# Reshaping a nanobody against a bacterial DUF4058 domain-containing protein

Target, a bacterial DUF4058 domain-containing protein: MPTIFPGMDPYLEHPSLWPGFHNWFIISMAEAMQQRLRPRYLAAVEARVYIEGGDRDVIPDVLIRRPGPRPDGPGPGGRQAVAVAEEDGPVIVRAAPGVEVNESYLTILDRSSGLRVVTVIELLSPSNKCRGPGRSLYRQKQRDVLGSDAHLVELDLLRTGRHTVAVPGGLAESRGPYHYLICVTRARRPRDEFELYPRSLRRPLPTLSIPLADPDPDLRLDLNPVLSRTYDAGSYRDRIDYARPCRPALSDEDQAWADGLIRRPEPPADV

Starting nanobody (both chains are numbered sequentially): EVQLVESGGGVVQPGGSLRLSCVASRIISGNSIMAWYRQTPGNQRDWLATILASGEILYADSVKGRFTVSRDNAKNTVYLQMNSLRPEDTALYYCRDQIRSYWGQGTLVTVSS

Modelled complex:
């Protein structure tokens, strides 16, 4: 199934779709590179694992209630346990269990050096772009890679959330606005240069120059076939509800533009 | 700065076993890629095995079937289990962090009758 958009599909950023898309995209990148990396290099799919939502103040719904006028009818007033929980009995609290999160990323390993890491390739998740353990772990990994001899390639295909890739945000924005950003930070010293691929929603994804180890030239990777492969493999044409407004929201202008593309029907079968 | 410390080396007879440990001075999460190397006098360090962040392990052909790598993240430790040891396994054994490029100081293994 061909993609509807000329580049990134903004509907894929939906929280219910992004985790699956993220994994498919990482695998599709590895597939696209693997044969071209032989014999010296190996692309490996790795994962960052952590617990989300485990650190919270628990407010017990049963025991934290104020006496007050009851709503008419049989509503949740049947659970006036808060009002009665001012009794002598214990305060009961319930912790929400944390959810295990697996965030995939890609490493290029040098077989001639015992699988030393040459390049780390990250596709950002929403958790990397907001406060929490996902961001803390991403930033620690980013610092570790930037302090090492490995190259860092960061794909930010999310329109919302905090600026997260290695380039300072003000510098990234100095060339005008963008929806998506790819940042390549080479293992040169000093690490004060950034190769940026800013992209409008309305433009194709770039062909990346992915650095390898000396003396090998960069691997050139066209991201548009990777995106198309991911879209087809995940059956996203059938899973996305294009009849609804985009989430995260587009501007009114961008939504009107997207609607024009979405409404382009397949040829009718009636002729 | 992270320091890596190897231990568990010693003298063993051919056919014997040893288990080496590599402990980091601060927490190395399961996100680390760690490797084992060995070195004989006058030679370069030879790669033996690498454990990926995923837990996948790749071995050099020379040690497949005899050496096993494992990790205990709670103890911040990577292990090398060496079985069916041979005199040619006599070397100084090192661990390395494959992302951060830290080396340990090494632990000596001697296989002799």
């Amino acid at each position: 199934m061909p993609t509807i958009f000329p580049g990134m599909d903004p509907y894929l950023e939906h929280p219910s779709l992004w985790p699956g898309f993220h994994n498919w995209f990482i695998i599709s990148m590895a597939e696209a590179m693997q044969q071209r990396l032989r014999p010296r290099y190996l692309a490996a799919v790795e994962a960052r694992v952590y617990i989300e939502g485990g650190d919270r103040d628990v407010i017990p719904d049963v025991l934290i209630r104020r006496p007050g006028p009851r709503p008419d009818g049989p509503g949740p007033g049947g659970r006036q346990a808060v009002a009665v929980a001012e009794e002598d009995g214990p305060v009961i609290v319930r912790a929400a269990p944390g959810v295990e999160v697996n965030e995939s990323y890609l490493t290029i390993l040098d077989r001639s050096s015992g699988l030393r890491v040459v390049t780390v390739i990250e596709l950002l998740s929403p958790s990397n772009k907001c406060r929490g353990p996902g961001r803390s772990l991403y930033r620690q990994k980013q610092r570790d890679v930037l302090g090492s001899d490995a190259h860092l390639v960061e794909l930010d295909l999310l329109r919302t959330g905090r600026h997260t890739v290695a380039v300072p945000g003000g510098l990234a924005e100095s060339r005008g606005p963008y929806h998506y950003l790819i940042c390549v930070t080479r293992a040169r010293r000093p690490r004060d240069e950034f190769e940026l691929y800013p992209r409008s929603l309305r433009r194709p994804l770039p062909t990346l120059s992915i650095p390898l180890a000396d003396p090998d030239p960069d691997l050139r990777l066209d991201l548009n076939p990777v995106l198309s492969r991911t879209y087809d493999a995940g059956s996203y044409r059938d899973r996305i509800d294009y009849a609804r407004p985009c989430r995260p929201a587009l501007s009114d202008e961008d939504q009107a533009w997207a609607d024009g593309l979405i409404r382009r029907p397949e040829p009718p079968a009636d002729v | 700065e992270v320091q890596l410390v190897e231990s568990g080396g010693g003298v063993v007879q051919p056919g014997g076993s040893l288990r080496l440990s590599c402990v980091a001075s601060r927490i190395i999460s399961g996100n680390s890629i760690m490797a084992w190397y060995r070195q004989t006098p006058g030679n370069q360090r030879d790669w033996l095995a690498t454990i990926l962040a995923s837990g996948e392990i790749l071995y050099a052909d020379s040690v497949k079937g005899r050496f096993t790598v494992s990790r205990d993240n709670a103890k911040n430790t990577v292990y090398l289990q060496m079985n069916s040891l041979r005199p040619e396994d006599t070397a100084l054994y090192y661990c390395r962090d494959q992302i951060r490029s830290y080396w340990g100081q090494g632990t000596l293994v001697t296989v002799s009758s």

All structures and binding changes here are computed, not measured, and reflect how a prediction model rates each variant's interface.

## 1. L52I+R96Y

With L52I+R96Y, predicted affinity is about the same as for the starting design, which remains the reference. In the nanobody's CDR2, I52 keeps leucine's contact with target L109 but lets go of target E46. In CDR3, tyrosine removes the positive charge of R96 from beside target R116, yet finds no lasting partner. The nanobody shifts, and its Q98 trades backbone hydrogen bonds, so gains and losses may cancel.

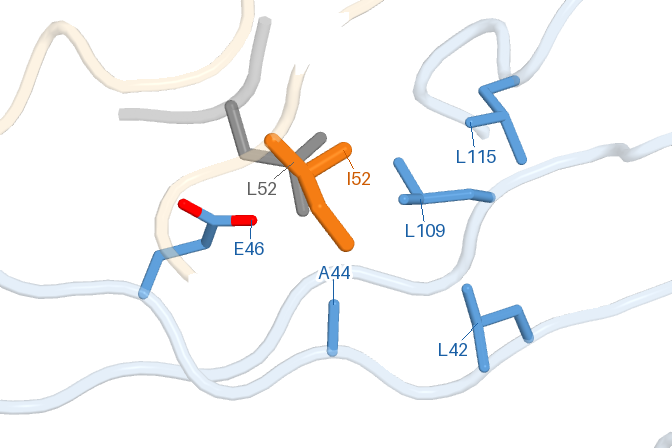
L52I near target E46, L109 and L115, with the old side chain gray, the new one orange and target residues blue. Dashes in these pictures mark polar contacts in a single prediction; the discussion ignores those that don't recur across predictions.

## 2. N31Y+T50S+A53S+R96Y

N31Y+T50S+A53S+R96Y ranks worse and is dropped. Some contacts look attractive: CDR1's Y31 reaches target Y105, K141 and D144, and CDR2's S53 adds hydrogen bonds to target E46 and Y105. However, S50 loses threonine's hydrogen bond to the target G114 backbone and its packing against L115, while Y96 again sits idle. The nanobody moves, breaking the backbone pairing of its Q98 with target V117. These losses may outweigh the additions.

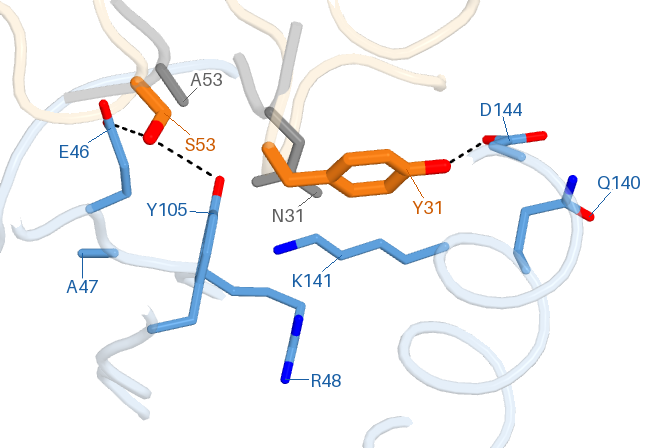
N31Y and A53S beside target E46, Y105, K141 and D144.

## 3. Q98Y+S101N

Q98Y+S101N is predicted to destabilize the complex severely, and the model cannot place the nanobody reliably. In the reference, CDR3's Q98 hydrogen-bonds to the target G114 backbone, lies against R116 and pairs backbone to backbone with V117. Nanobody S101 only grazes target D149. Losing the well-connected glutamine is the likelier cause, though the two changes are not separated.

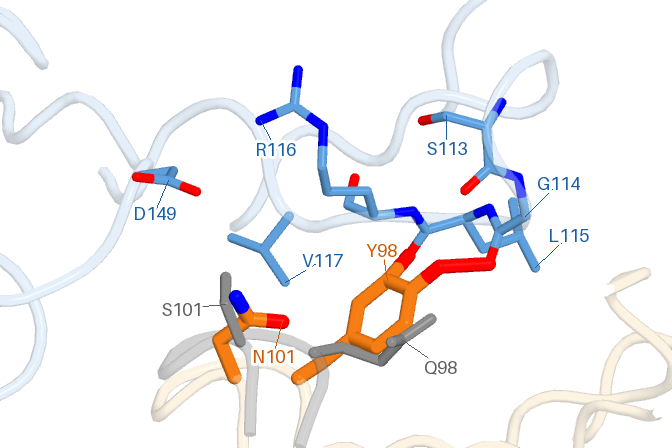
Q98Y and S101N near target G114, R116, V117 and D149.

## 4. A53P+I99K

Predicted binding is far weaker for A53P+I99K, with no dependable binding geometry. Nanobody A53 makes a backbone hydrogen bond to target E46, and proline has no backbone NH to donate. Nanobody I99 rests against target V117, where lysine would bring a charge to a hydrophobic surface. Either could be damaging, and neither is kept.

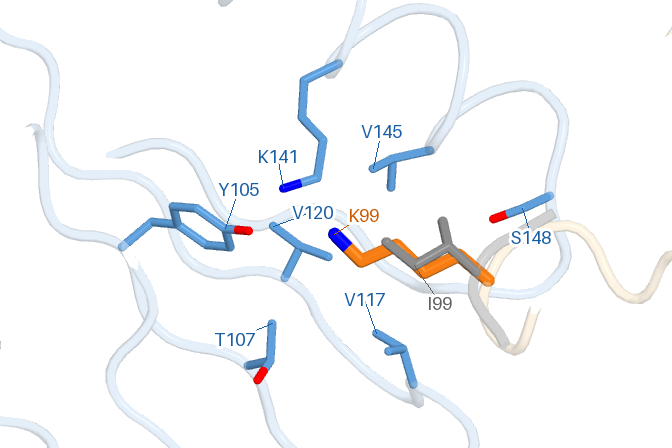
I99K, laid onto the reference's pose, near target V117, V145 and S148.

## 5. A53V+R100Y

Predicted affinity increases with A53V+R100Y, which becomes the reference. Nanobody V53 preserves both the backbone hydrogen bond and the packing at target E46. In CDR3, Y100 gives up arginine's salt bridge with target D144 but spreads its ring over K141, D144 and V145. Neighboring S101 also gains a hydrogen bond to the target D149 backbone. Broader surface contact may more than repay the lost ion pair, although valine could contribute too.

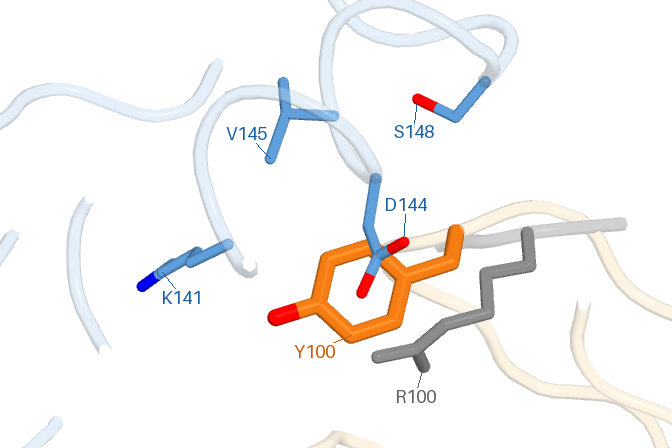
R100Y beside target K141, D144, V145 and S148.

## 6. Q98W+I99F

Q98W+I99F ranks far below the new reference, and the model finds no convincing way to dock it. Nanobody Q98 and I99 normally sit close against target G114 through V117, and both make hydrogen bonds through their own backbones. Bulky aromatic side chains may hold CDR3 too far away for those bonds to form.

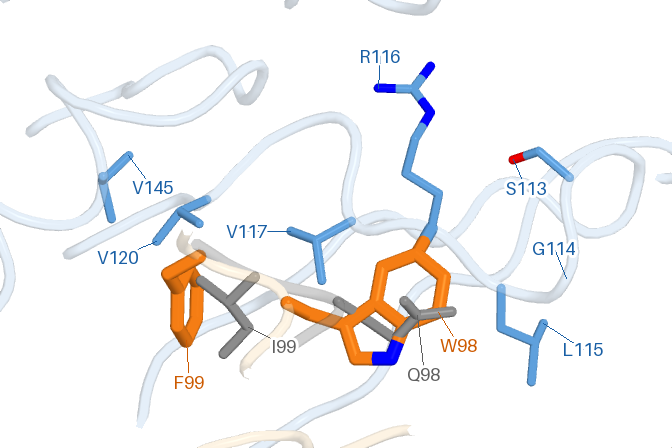
Q98W and I99F near target G114, L115, R116 and V117.

## 7. N31G+R96W+Y100W+S101G

For N31G+R96W+Y100W+S101G, predicted affinity decreases sharply and the binding mode becomes uncertain. Nanobody N31 contributed little contact, but R96 lay against target R116, Y100 covered target K141, D144 and V145, and S101 engaged target S148 and D149. The tryptophans might crowd the interface while the glycines loosen the loops, but no single cause can be identified.

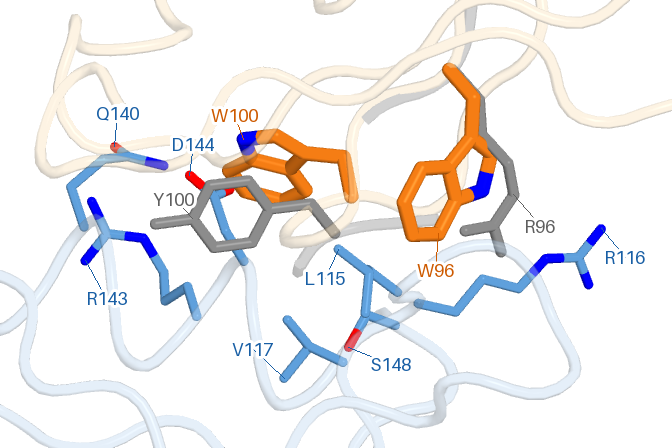
Y100W and R96W, laid onto the reference's pose, near target R116, D144 and S148.

## 8. R26E+V53A+L58I+R96T

R26E+V53A+L58I+R96T also ranks far worse, leaving no trustworthy complex to inspect. In the reference, CDR1's R26 forms a salt bridge with target D144, so glutamate could turn attraction into repulsion. The other substitutions alter the nanobody's packing against target E46, L115 and R116, respectively. Alanine at 53 was tolerated in the starting design and is unlikely to explain the drop alone.

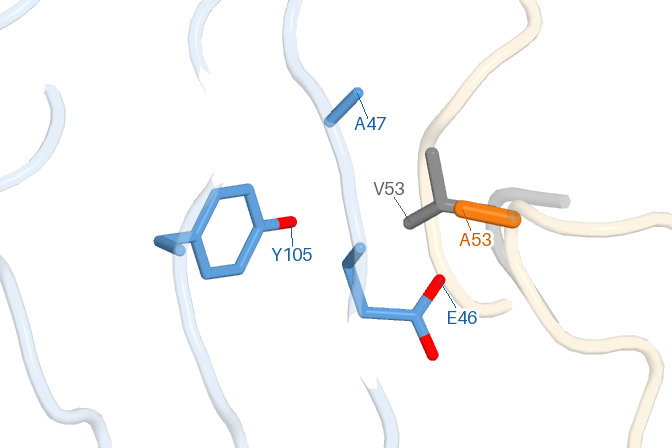
V53A beside target E46, A47 and Y105.

## 9. I99L+S101L

I99L+S101L makes predicted binding much stronger and is adopted as the reference. Where nanobody I99 leaned on target V117, leucine touches V117, D144, V145 and S148. Its branch lies farther from the backbone, which may suit the space between the target's strand and helix. Nanobody L101 leaves target S148 and D149 for R116, and Y100 gains a hydrogen bond to target D144. The wider reach of L99 is a plausible source of the gain, but it is not isolated.

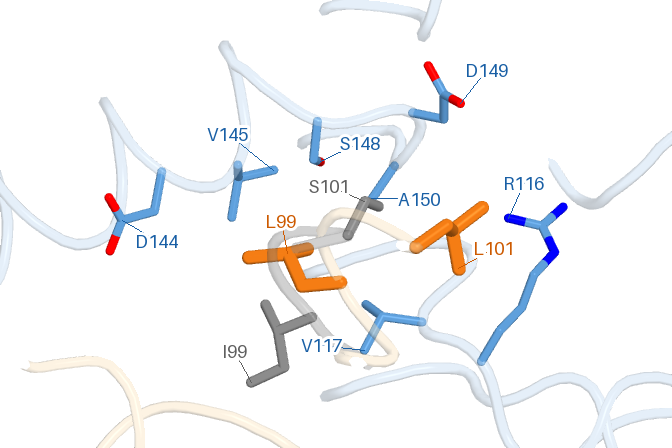
I99L and S101L among target R116, V117, D144, V145 and S148.

## 10. S32R+L58Y

Adding S32R+L58Y leaves predicted affinity essentially unchanged, so the reference stays. CDR1's S32 had no persistent partner, whereas arginine forms a salt bridge with target D144. In CDR2, Y58 meets target L115 much as leucine did. A surface salt bridge may earn little once the cost of displacing water is paid.

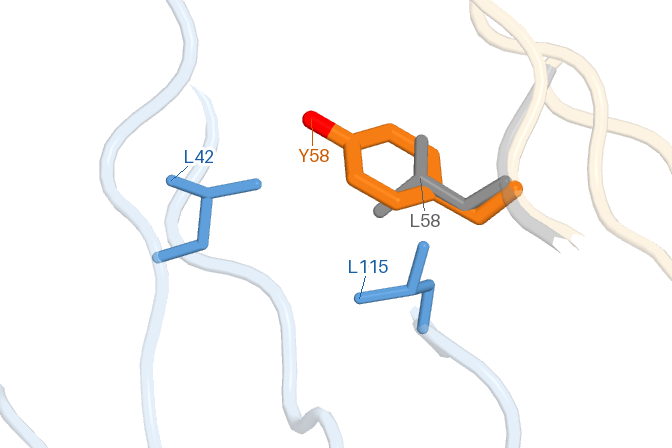
L58Y beside target L42 and L115.

## 11. N31Y+Y100K

N31Y+Y100K ranks about level with the reference and is not adopted. Nanobody N31 only brushed target K141, and tyrosine makes no consistent contact in its place. Nanobody K100 replaces tyrosine's hydrogen bond to target D144 with a salt bridge, but loses contact with G147 and S148. This looks like an even trade.

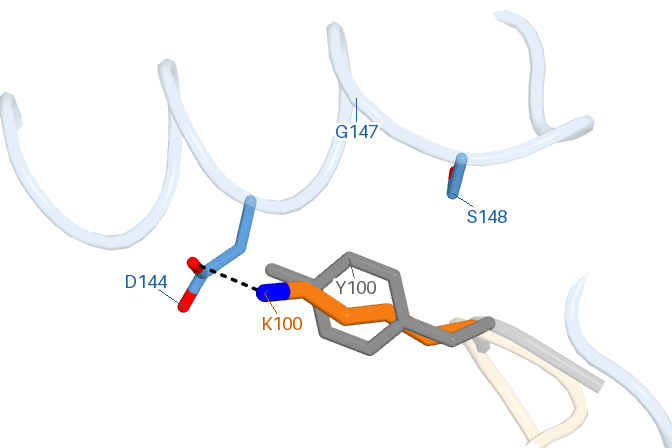
Y100K near target D144, G147 and S148.

## 12. I33H+V53N

Predicted binding weakens with I33H+V53N, and the pair is set aside. CDR1's I33 only skimmed the target, while histidine hydrogen-bonds to target E46 and touches T107 and V117. Nanobody N53 bonds to target Y105 and the A47 backbone, but abandons valine's contacts with E46. In CDR3, Q98 loses its packing against target L115, and L99 against V145. The new polar contacts seem not to compensate.

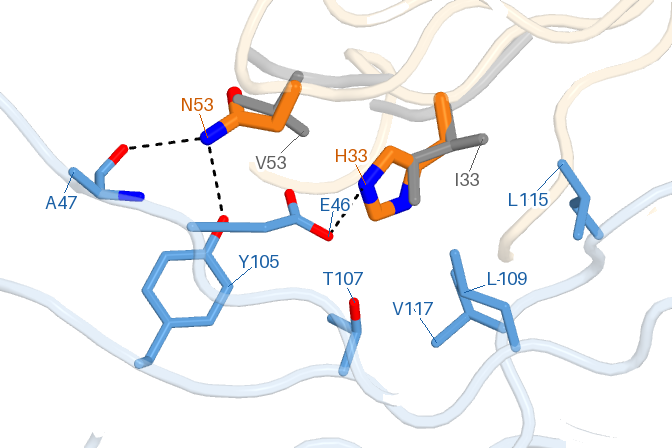
I33H and V53N near target E46, A47, Y105, T107 and V117.

## 13. S32R+L58Y+Y100K+L101G

S32R+L58Y+Y100K+L101G is predicted to stabilize the complex, and all four substitutions enter the reference. Nanobody R32 again pairs with target D144, and Y58 now reaches target L42 as well as L115. K100 lies along target D144, G147 and S148, this time without a salt bridge. G101 gives up leucine's contact with target R116, which nanobody R96 now lies against despite their like charges.

The first three substitutions appeared in the neutral variants 10 and 11. Glycine may let CDR3 settle differently, or the changes may help only in combination. The contacts do not decide between these explanations.

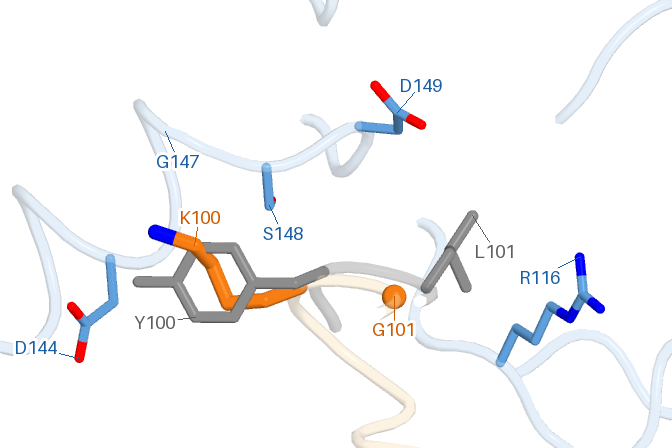
Y100K and L101G near target R116, D144, G147 and S148.

## 14. R32N+L99Y

R32N+L99Y brings a large decrease in predicted affinity and is discarded. Nanobody N32 loses the salt bridge to target D144. Y99 keeps target V117 and V145, reaches V120 and hydrogen-bonds to K141, but leaves D144 and S148. Since adding R32 made little difference in variant 10, a poor fit of the larger ring may matter more, though that is unproven.

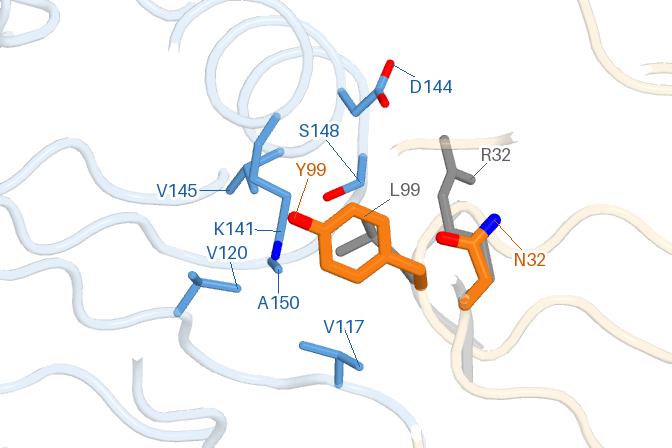
L99Y and R32N near target V117, V120, K141, D144 and V145.

## 15. I33W+Q98W

The I33W+Q98W variant ranks far worse, with no reliable placement on the target. In the reference, nanobody I33 nestles against target E46 and L109, and Q98 follows target G114 through V117. Tryptophan may be too large at either site. Every variant with an aromatic residue at 98 has fared this way, though each carried a second substitution.

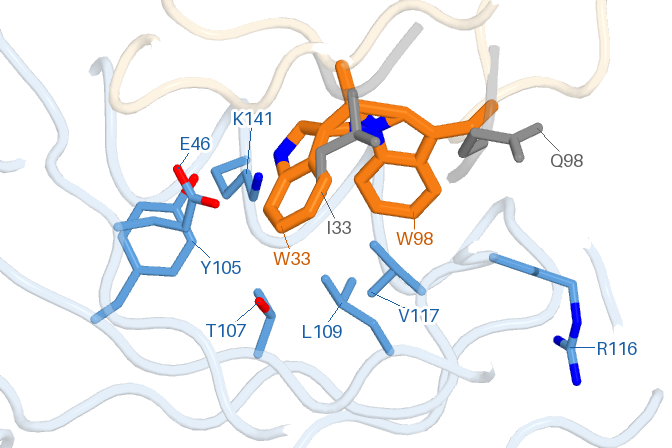
I33W and Q98W near target E46, L109, R116 and V117.

## 16. I33L+R96P+Q98N+L99I

Predicted binding is much weaker with I33L+R96P+Q98N+L99I. Nanobody L33 moves from target E46 and L109 to V117, and P96 loses target R116. The shorter N98 makes a hydrogen bond to the target L115 backbone but forfeits glutamine's bonds to G114 and V117. I99 retreats to target V117 alone, and K100 slips off target G147 and S148. Even conservative swaps, combined here with a proline, appear to loosen CDR3's hold.

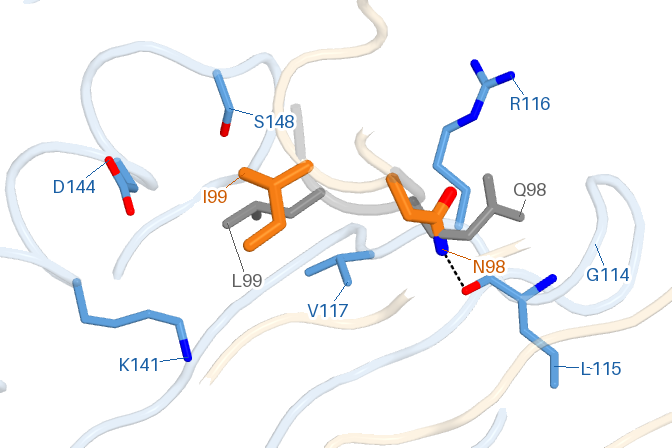
L99I and Q98N near target G114, L115, V117, D144 and S148.

## 17. L52E+S54N

L52E+S54N is predicted to destabilize the complex greatly, so the reference stands. Nanobody E52 still touches target L109, but brings a negative charge to that hydrophobic residue and close to target E46. N54 keeps serine's backbone hydrogen bond to E46 and adds a bond to the target V45 backbone. Nanobody K100 also loses target G147 and S148. Charge repulsion is the most plausible explanation.

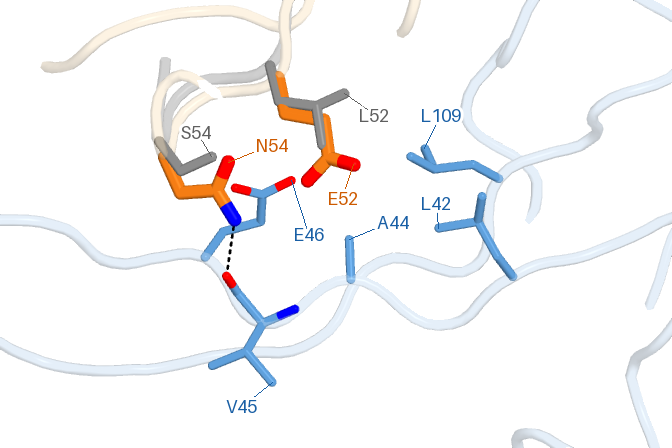
L52E and S54N near target V45, E46 and L109.

## What this target wants from a binder

The best design is variant 13, which ranks far above the start and has a confidently predicted interface. It carries S32R+A53V+L58Y+I99L+R100K+S101G relative to the starting nanobody.

Final sequence: EVQLVESGGGVVQPGGSLRLSCVASRIISGNRIMAWYRQTPGNQRDWLATILVSGEIYYADSVKGRFTVSRDNAKNTVYLQMNSLRPEDTALYYCRDQLKGYWGQGTLVTVSS

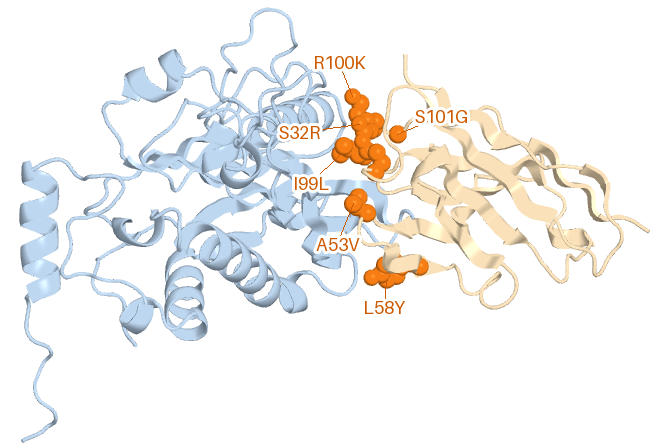
The whole final complex, with the target pale blue, the nanobody pale orange and side chains that differ from the start as orange spheres.

The predictions favor a nanobody that follows the target backbone from S113 to V117. Framework Y37, CDR2's T50 and CDR3's Q98 supply the hydrogen bonds, while framework W47 rests against target G114. Glutamine at 98 and leucine at 99 look central, with the leucine spanning target V117, D144, V145 and S148.

Around target E46 and L109, the predictions favor aliphatic side chains at nanobody 33, 52 and 53, with backbone hydrogen bonds to E46 from 53 and 54. Leucine or tyrosine at nanobody 58 covers target L115. Near target D144, lysine or tyrosine suits nanobody 100, and arginine at 32 is compatible without being a proven gain. Nanobody 101 needs no side chain in the final design, and R96 is tolerated beside target R116.

The predictions disfavor aromatics at nanobody 98 or 99, lysine at 99, proline at 53 or 96, and acidic residues facing target E46 or D144. These lessons are inferred from combined substitutions, but together they favor preserving backbone pairing and close packing over simply adding hydrogen bonds.